Biochemist: The target is a cupin type-2 domain-containing protein from Candidatus Rokubacteria bacterium.

Target sequence: MEERAMDELKVVRLDETEIVKFGPDAVYQLILGDDEGTTPIRTGIQTSQPGYVAPVHSHPYMEVLHILDGVAEAWLDGQEDRKVTLRKSDTIAIPPELPHSFRVVGDEVLRLLGTHASPKRIVNYKDGVKSDARGYRVLEP

Starting minibinder: DSEEEAYEEALRRFKKALKLLGYDYDDDDDDDDDYISLEKDDDGNEYLAFYDKGDNRKLIYRFN

Co-folded model of the target and the binder:
Amino acid sequence: MEERAMDELKVVRLDETEIVKFGPDAVYQLILGDDEGTTPIRTGIQTSQPGYVAPVHSHPYMEVLHILDGVAEAWLDGQEDRKVTLRKSDTIAIPPELPHSFRVVGDEVLRLLGTHASPKRIVNYKDGVKSDARGYRVLEP
Amino acid sequence: DSEEEAYEEALRRFKKALKLLGYDYDDDDDDDDDYISLEKDDDGNEYLAFYDKGDNRKLIYRFN
Repeated sequence: MEERAMDELKVVRLDETEIVKFGPDAVYQLILGDDEGTTPIRTGIQTSQPGYVAPVHSHPYMEVLHILDGVAEAWLDGQEDRKVTLRKSDTIAIPPELPHSFRVVGDEVLRLLGTHASPKRIVNYKDGVKSDARGYRVLEP
Repeated sequence: DSEEEAYEEALRRFKKALKLLGYDYDDDDDDDDDYISLEKDDDGNEYLAFYDKGDNRKLIYRFN
């Protein structure tokens, strides 16, 4: 039961990762994921340029966002009048099944560390756009 | 042909992503030792890889 790959340190160096585009203004770099089923969480860093707005989406699990650089506004769908501003070192936890979004505020690049309480990426986009086999939003050609 | 078109689109996307991440990559910069290489993994799938001046493979971009 206790035998698993986690008996060793796992090192992922951010500048040696695969990049995934999240549209024209954002890229994502997976740090930990469940291609091998080795962790109960997955983590990654999203780098978003000024003007970026995340598609409204939800997950069947909790998501935690930690701001590394820049400023974001985040909100639950339908509660935009109760948006919160998040700056460097701020953390927000989004409960399962709650559609939400965020945007970059100001002229600085936003970098955030996203953690999913799931080994797999599962996203339900409000606009109905499909995810690929790895759970990434399919971009228009 | 369709393979060449897919490669050119992947290259365009990868270069844009590198710029978004803060890499100052420019094909026309003669003083720039950074480069992009088209490679295949052990399964034969093609991907693009970015190398720094020490020939260290840094970032990759997979496309179909």

Structural biologist: Every structure and outcome here is computed, and none has been checked by experiment.

Biochemist: The first mutant changes the binder's first helix: E to K at position 9 and K to D at 16. What happens?

Structural biologist: The starting design has no reliable placement, so the old residues have no known partners. The modelled interface improves, and this becomes the parent. K9 rests against target P141, and D16 grazes target K21. An acid probably suits that lysine better than another lysine does, but the edits share the credit.

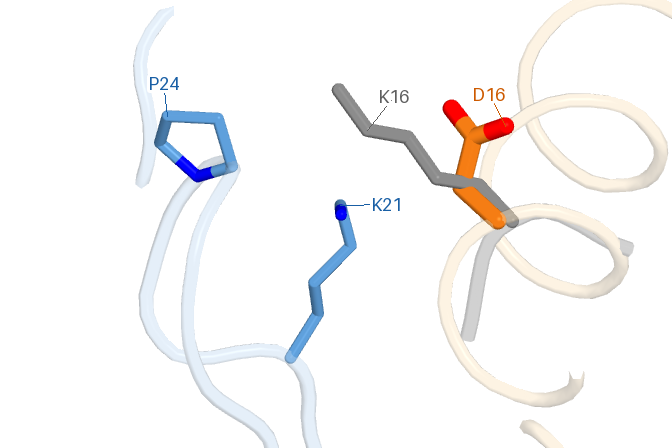
K to D at 16 near target K21 and P24, with the old side chain gray, the new one orange and target residues blue. The close-ups each come from a single predicted structure, whose polar contacts are dashed; the text goes by what most predictions agree on, which may be fewer bonds.

Biochemist: What about R to P at position 62?

Structural biologist: This loop arginine forms a salt bridge with target E18, though it also lies near the like-charged target R134. The mutant scores far below the parent, with no dependable pose. Proline removes the charge and constrains the backbone just beyond the binder's third strand; either could matter.

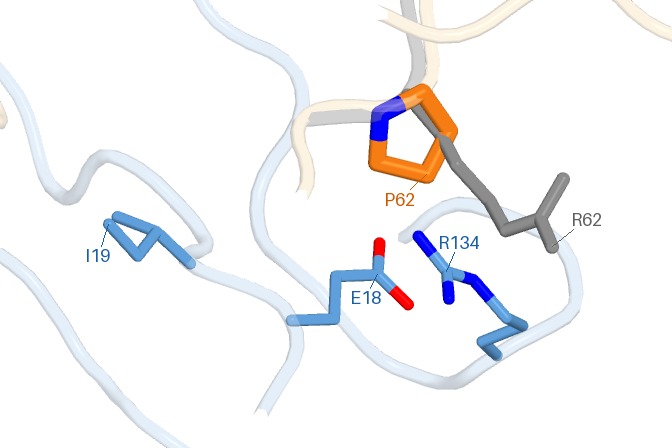
R to P at 62, overlaid on the parent's pose, with target E18, I19 and R134.

Biochemist: And A to S at 17 with L to A at 59?

Structural biologist: A17, on the helix, brushes target I19 and V27; L59, on the third strand, lies against target D15, T17 and I19. The pair is predicted to weaken binding greatly, leaving the placement uncertain. Both edits plausibly reduce the nonpolar cover around I19.

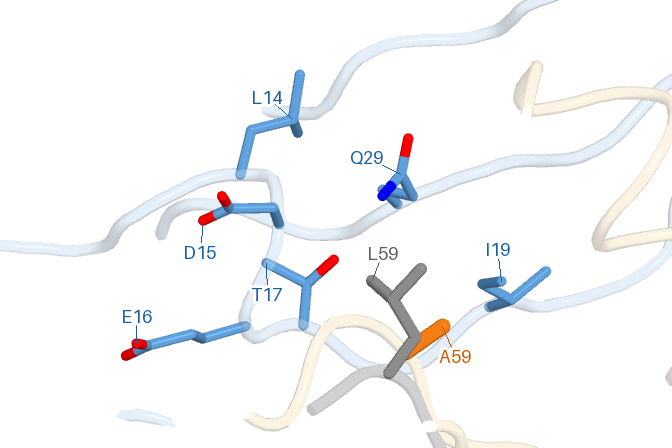
L to A at 59, overlaid on the parent's pose, with target D15, T17 and I19.

Biochemist: How does Y to W at 61 fare?

Structural biologist: This strand tyrosine only skims target I19. The mutant is predicted to bind worse and lacks a trustworthy pose. The larger ring may fit poorly, though so light a contact explains little.

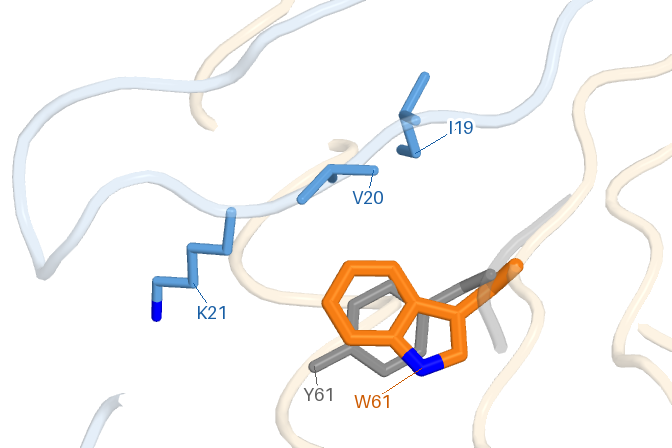
Y to W at 61 beside target I19, V20 and K21.

Biochemist: Suppose we combine R to I at 13, L to Q at 21 and I to R at 60.

Structural biologist: On the helix, R13 hydrogen-bonds to the backbone of target E140, and L21 contacts target I19, V27, Q29 and T47. I60 touches target E18 and pairs, backbone to backbone, with target T17 and I19. The modelled interface deteriorates sharply, and no clear pose remains. With both helix and strand altered, the cause cannot be singled out.

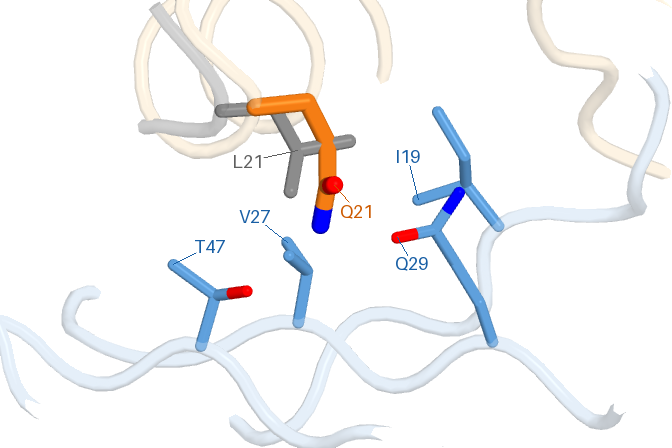
L to Q at 21, overlaid on the parent's pose, with target I19, V27, Q29 and T47.

Biochemist: What of F to H at 14 plus L to I at 59?

Structural biologist: The helix's F14 lightly touches target I19, and L59 sits against target D15, T17 and I19. These edits are expected to reduce affinity substantially, and the docking becomes uncertain. Histidine is more polar and isoleucine branches nearer the backbone, so either might disturb the fit around I19.

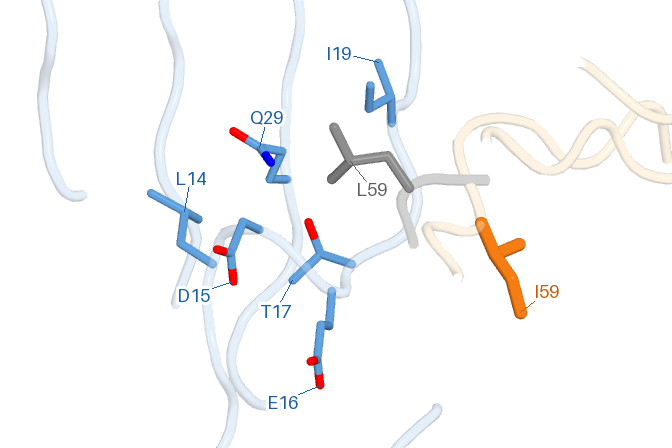
L to I at 59, overlaid on the parent's pose, with target D15, T17 and I19.

Biochemist: Take R to I at 13 and L to Q at 21 again, now with R to Y at 62.

Structural biologist: R13 bonds to target E140, L21 covers the patch around target V27, and R62 pairs with target E18. This scores far below the parent, without a settled pose. The repeated helix edits may be responsible, but losing R62 could also suffice.

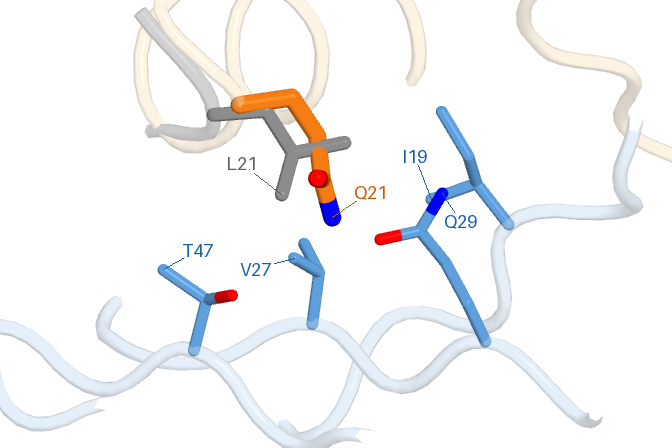
L to Q at 21, overlaid on the parent's pose, among target I19, V27, Q29 and T47.

Biochemist: What does R to K at 57 do?

Structural biologist: That loop arginine makes a salt bridge with target D15. The edit is predicted to strengthen binding and is carried forward. K57 just reaches target E16, while binder K58 takes over the bridge to D15, losing its backbone bond there. Binder F14 settles onto target I19 as binder L21 leaves it, and binder L20 gains target T47 but loses a bond to target Q49. The benefit seems to come from this rearrangement.

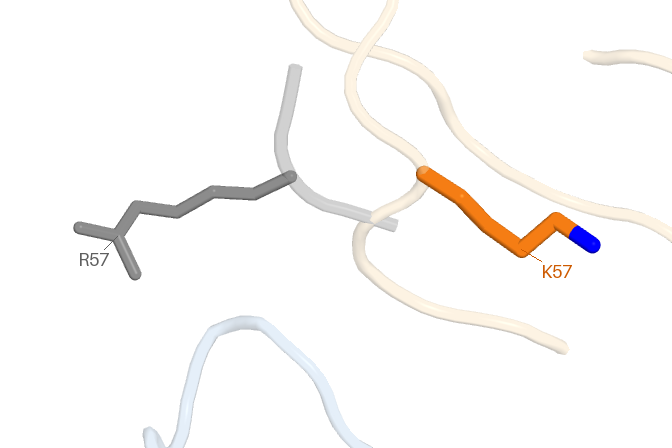
R to K at 57, with the old binder overlaid on the new pose and no target residue near enough to draw.

Biochemist: Consider L to I at 20, L to Y at 21 and I to T at 60.

Structural biologist: Both leucines touch target V27 and T47, with L20 also reaching target Q49 and L21 target Q29. I60 pairs with the target's backbone and leans on its E18. The modelled interface improves, so all three edits stay. I20 lies across target D25, A26 and V27, with a backbone hydrogen bond to Q49. Y21 reaches target L14, I19 and Q29, and T60 keeps the pairing, as suits a strand-favoring residue. Binder A17 closes onto target I19, though R62 loses its bridge to E18. Better helix seating is a plausible reason, but no edit is isolated.

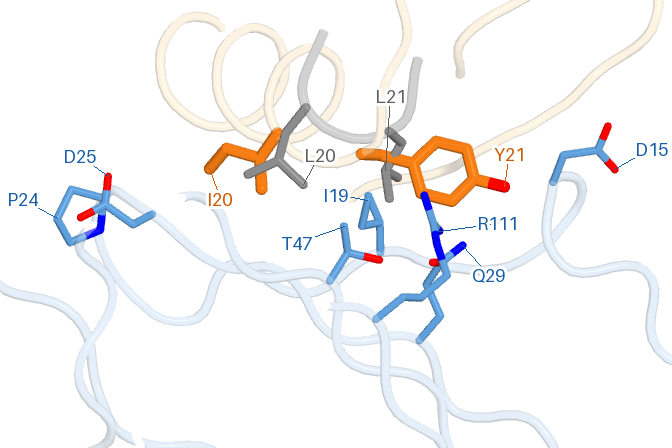
L to I at 20 and L to Y at 21, with target I19, D25, Q29 and T47.

Biochemist: What follows from K to I at 9 and I to M at 20?

Structural biologist: K9 touches target P141, and I20 covers target D25 through V27. The mutant is predicted to bind much worse and cannot be placed reliably. Losing a positive charge near target E140 may hurt, or flexible methionine may fit less snugly.

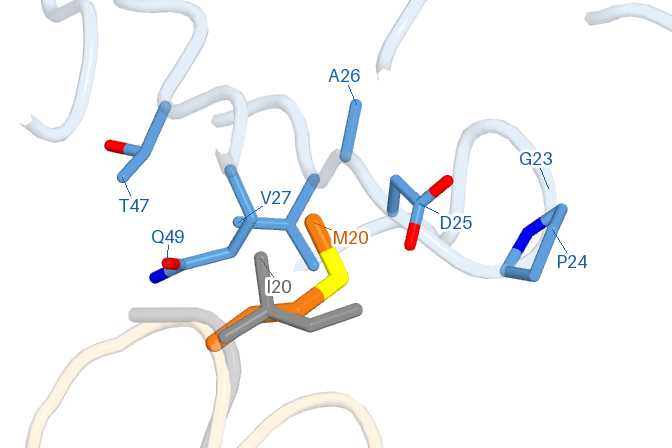
I to M at 20, overlaid on the parent's pose, with target D25, A26, V27 and Q49.

Biochemist: And Y to S at 21 alone?

Structural biologist: The ring contacts target L14, I19 and Q29. Predicted binding is about unchanged, and the parent stays. Serine only grazes target I19, V27 and T47, so a large side chain is apparently dispensable here.

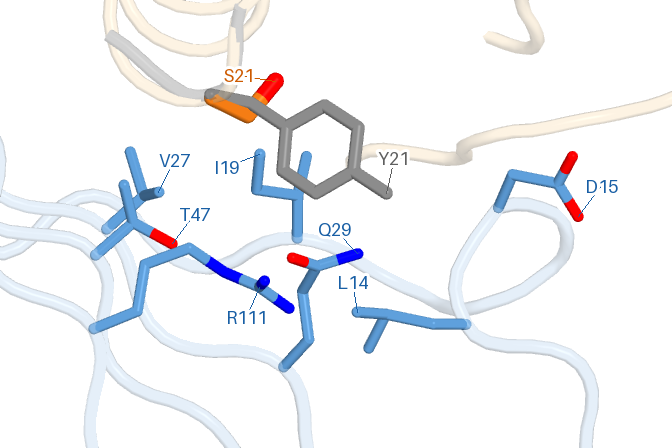
Y to S at 21 among target L14, I19, V27, Q29 and T47.

Biochemist: How about K to L at 9, F to L at 14 and Y to N at 21?

Structural biologist: K9 meets target P141, while F14 and Y21 both touch target I19. The modelled interface deteriorates severely, leaving no credible pose. Since serine is tolerated at 21, I suspect the other edits more, though asparagine is not cleared.

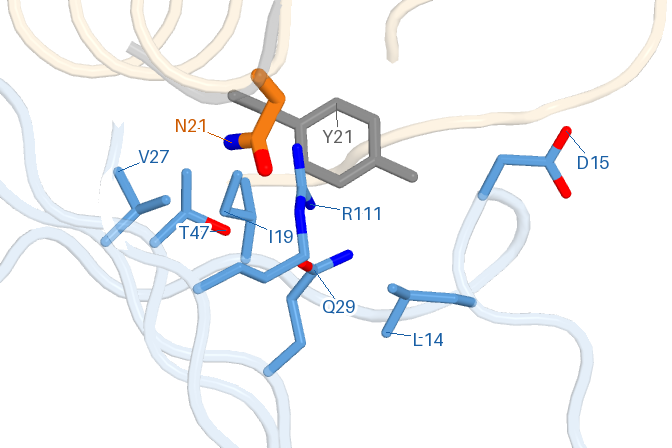
Y to N at 21, overlaid on the parent's pose, with target L14, I19 and Q29.

Biochemist: Now K to L at 9, L to A at 59 and Y to N at 61?

Structural biologist: Besides K9 on target P141, L59 contacts target D15 and I19, and Y61 brushes target I19 and K21. Expected affinity falls steeply, and the pose is unresolved. Shrinking both strand residues could loosen the fit, but the lysine's removal confounds that reading.

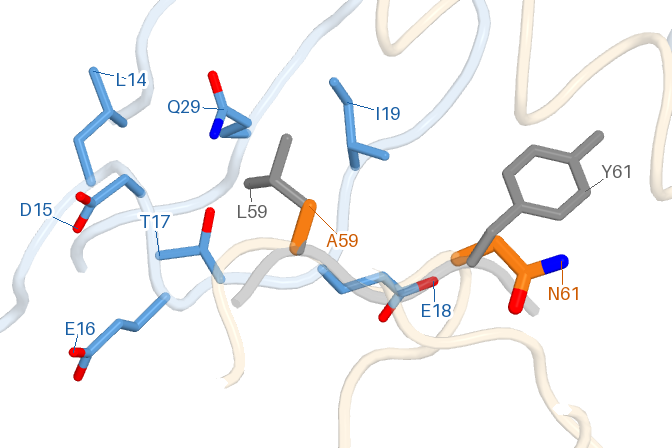
L to A at 59 and Y to N at 61, overlaid on the parent's pose, with target D15 through I19.

Biochemist: What happens with A to I at 17?

Structural biologist: The alanine sits directly against target I19. This mutant scores far below the parent and has no convincing placement. There is probably too little room between helix and target for a branched side chain.

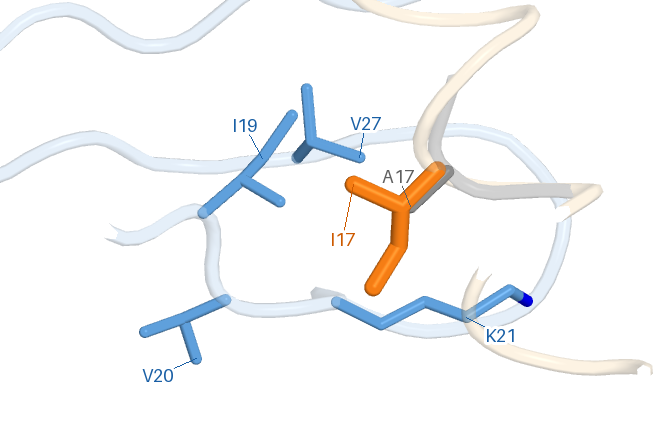
A to I at 17, overlaid on the parent's pose, with target I19, K21 and V27.

Biochemist: And R to M at 13, D to R at 16 and L to E at 59?

Structural biologist: R13 touches target K21 and L139 and bonds to the backbone of target E140. D16 also meets K21, and L59 contacts target D15 and I19. Predicted binding weakens drastically, with no reliable pose. Repulsion is a reasonable guess: the edits put a base by K21 and an acid by D15.

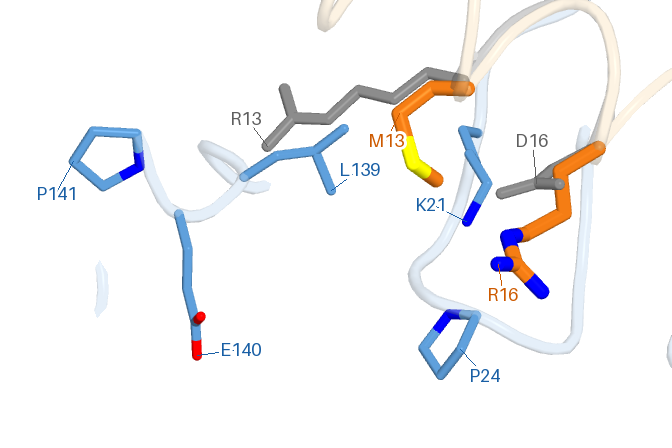
R to M at 13 and D to R at 16, overlaid on the parent's pose, with target K21, L139 and E140.

Biochemist: What about R to E at 13?

Structural biologist: The arginine lies against target K21 and L139, bonding to target E140's backbone. The edit is expected to enhance affinity and is kept. E13 gives up L139 and E140 but forms a salt bridge with K21, likely turning repulsion into attraction. Binder R62 gains a bridge to target D35 and contact with target R134, while binder L59 leaves target I19.

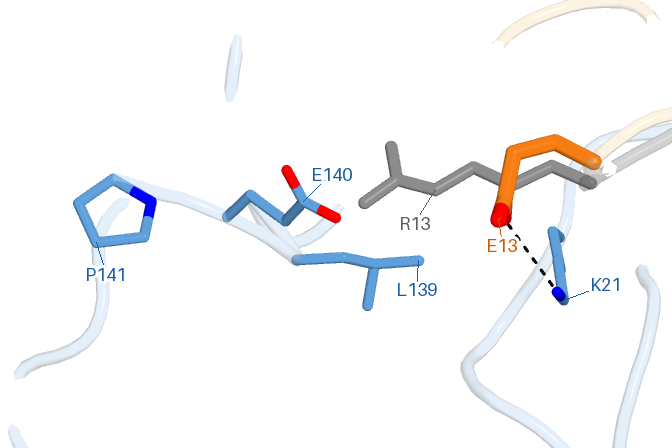
R to E at 13 with target K21, L139, E140 and P141.

Biochemist: Which design comes out best overall?

Structural biologist: That last mutant, which scores far above the start and has a confidently predicted interface. It carries K9, E13, D16, I20, Y21, K57 and T60.

Final sequence: DSEEEAYEKALREFKDALKIYGYDYDDDDDDDDDYISLEKDDDGNEYLAFYDKGDNKKLTYRFN

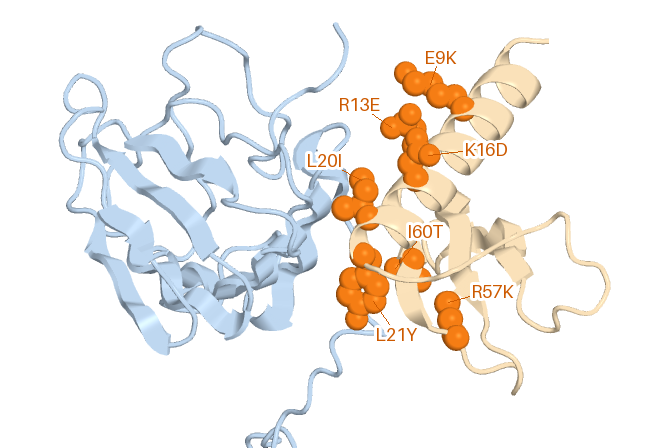
The final complex, with the target pale blue, the binder pale orange and side chains differing from the start as orange spheres.

Biochemist: So what does this target want from a binder?

Structural biologist: The predictions favor a helix and a strand meeting around target I19. On the helix, they favor acids at 13 and 16 for target K21, lysine at 9 for target E140, phenylalanine at 14 and a small alanine at 17 against I19, and isoleucine at 20 over target D25 through V27. Position 21 accepts tyrosine or serine.

Along the strand, they favor backbone pairing from L59 and T60 to target D15, T17 and I19. Basic residues flank it: K58 for target D15 and E16, and R62 for target D35, with lysine preferred to arginine at 57.

Avoid bulk at 17, tryptophan at 61, proline at 62 and positive charge facing target K21. Replacing K9, F14 or L59 also looks risky, though those losses all come alongside other edits.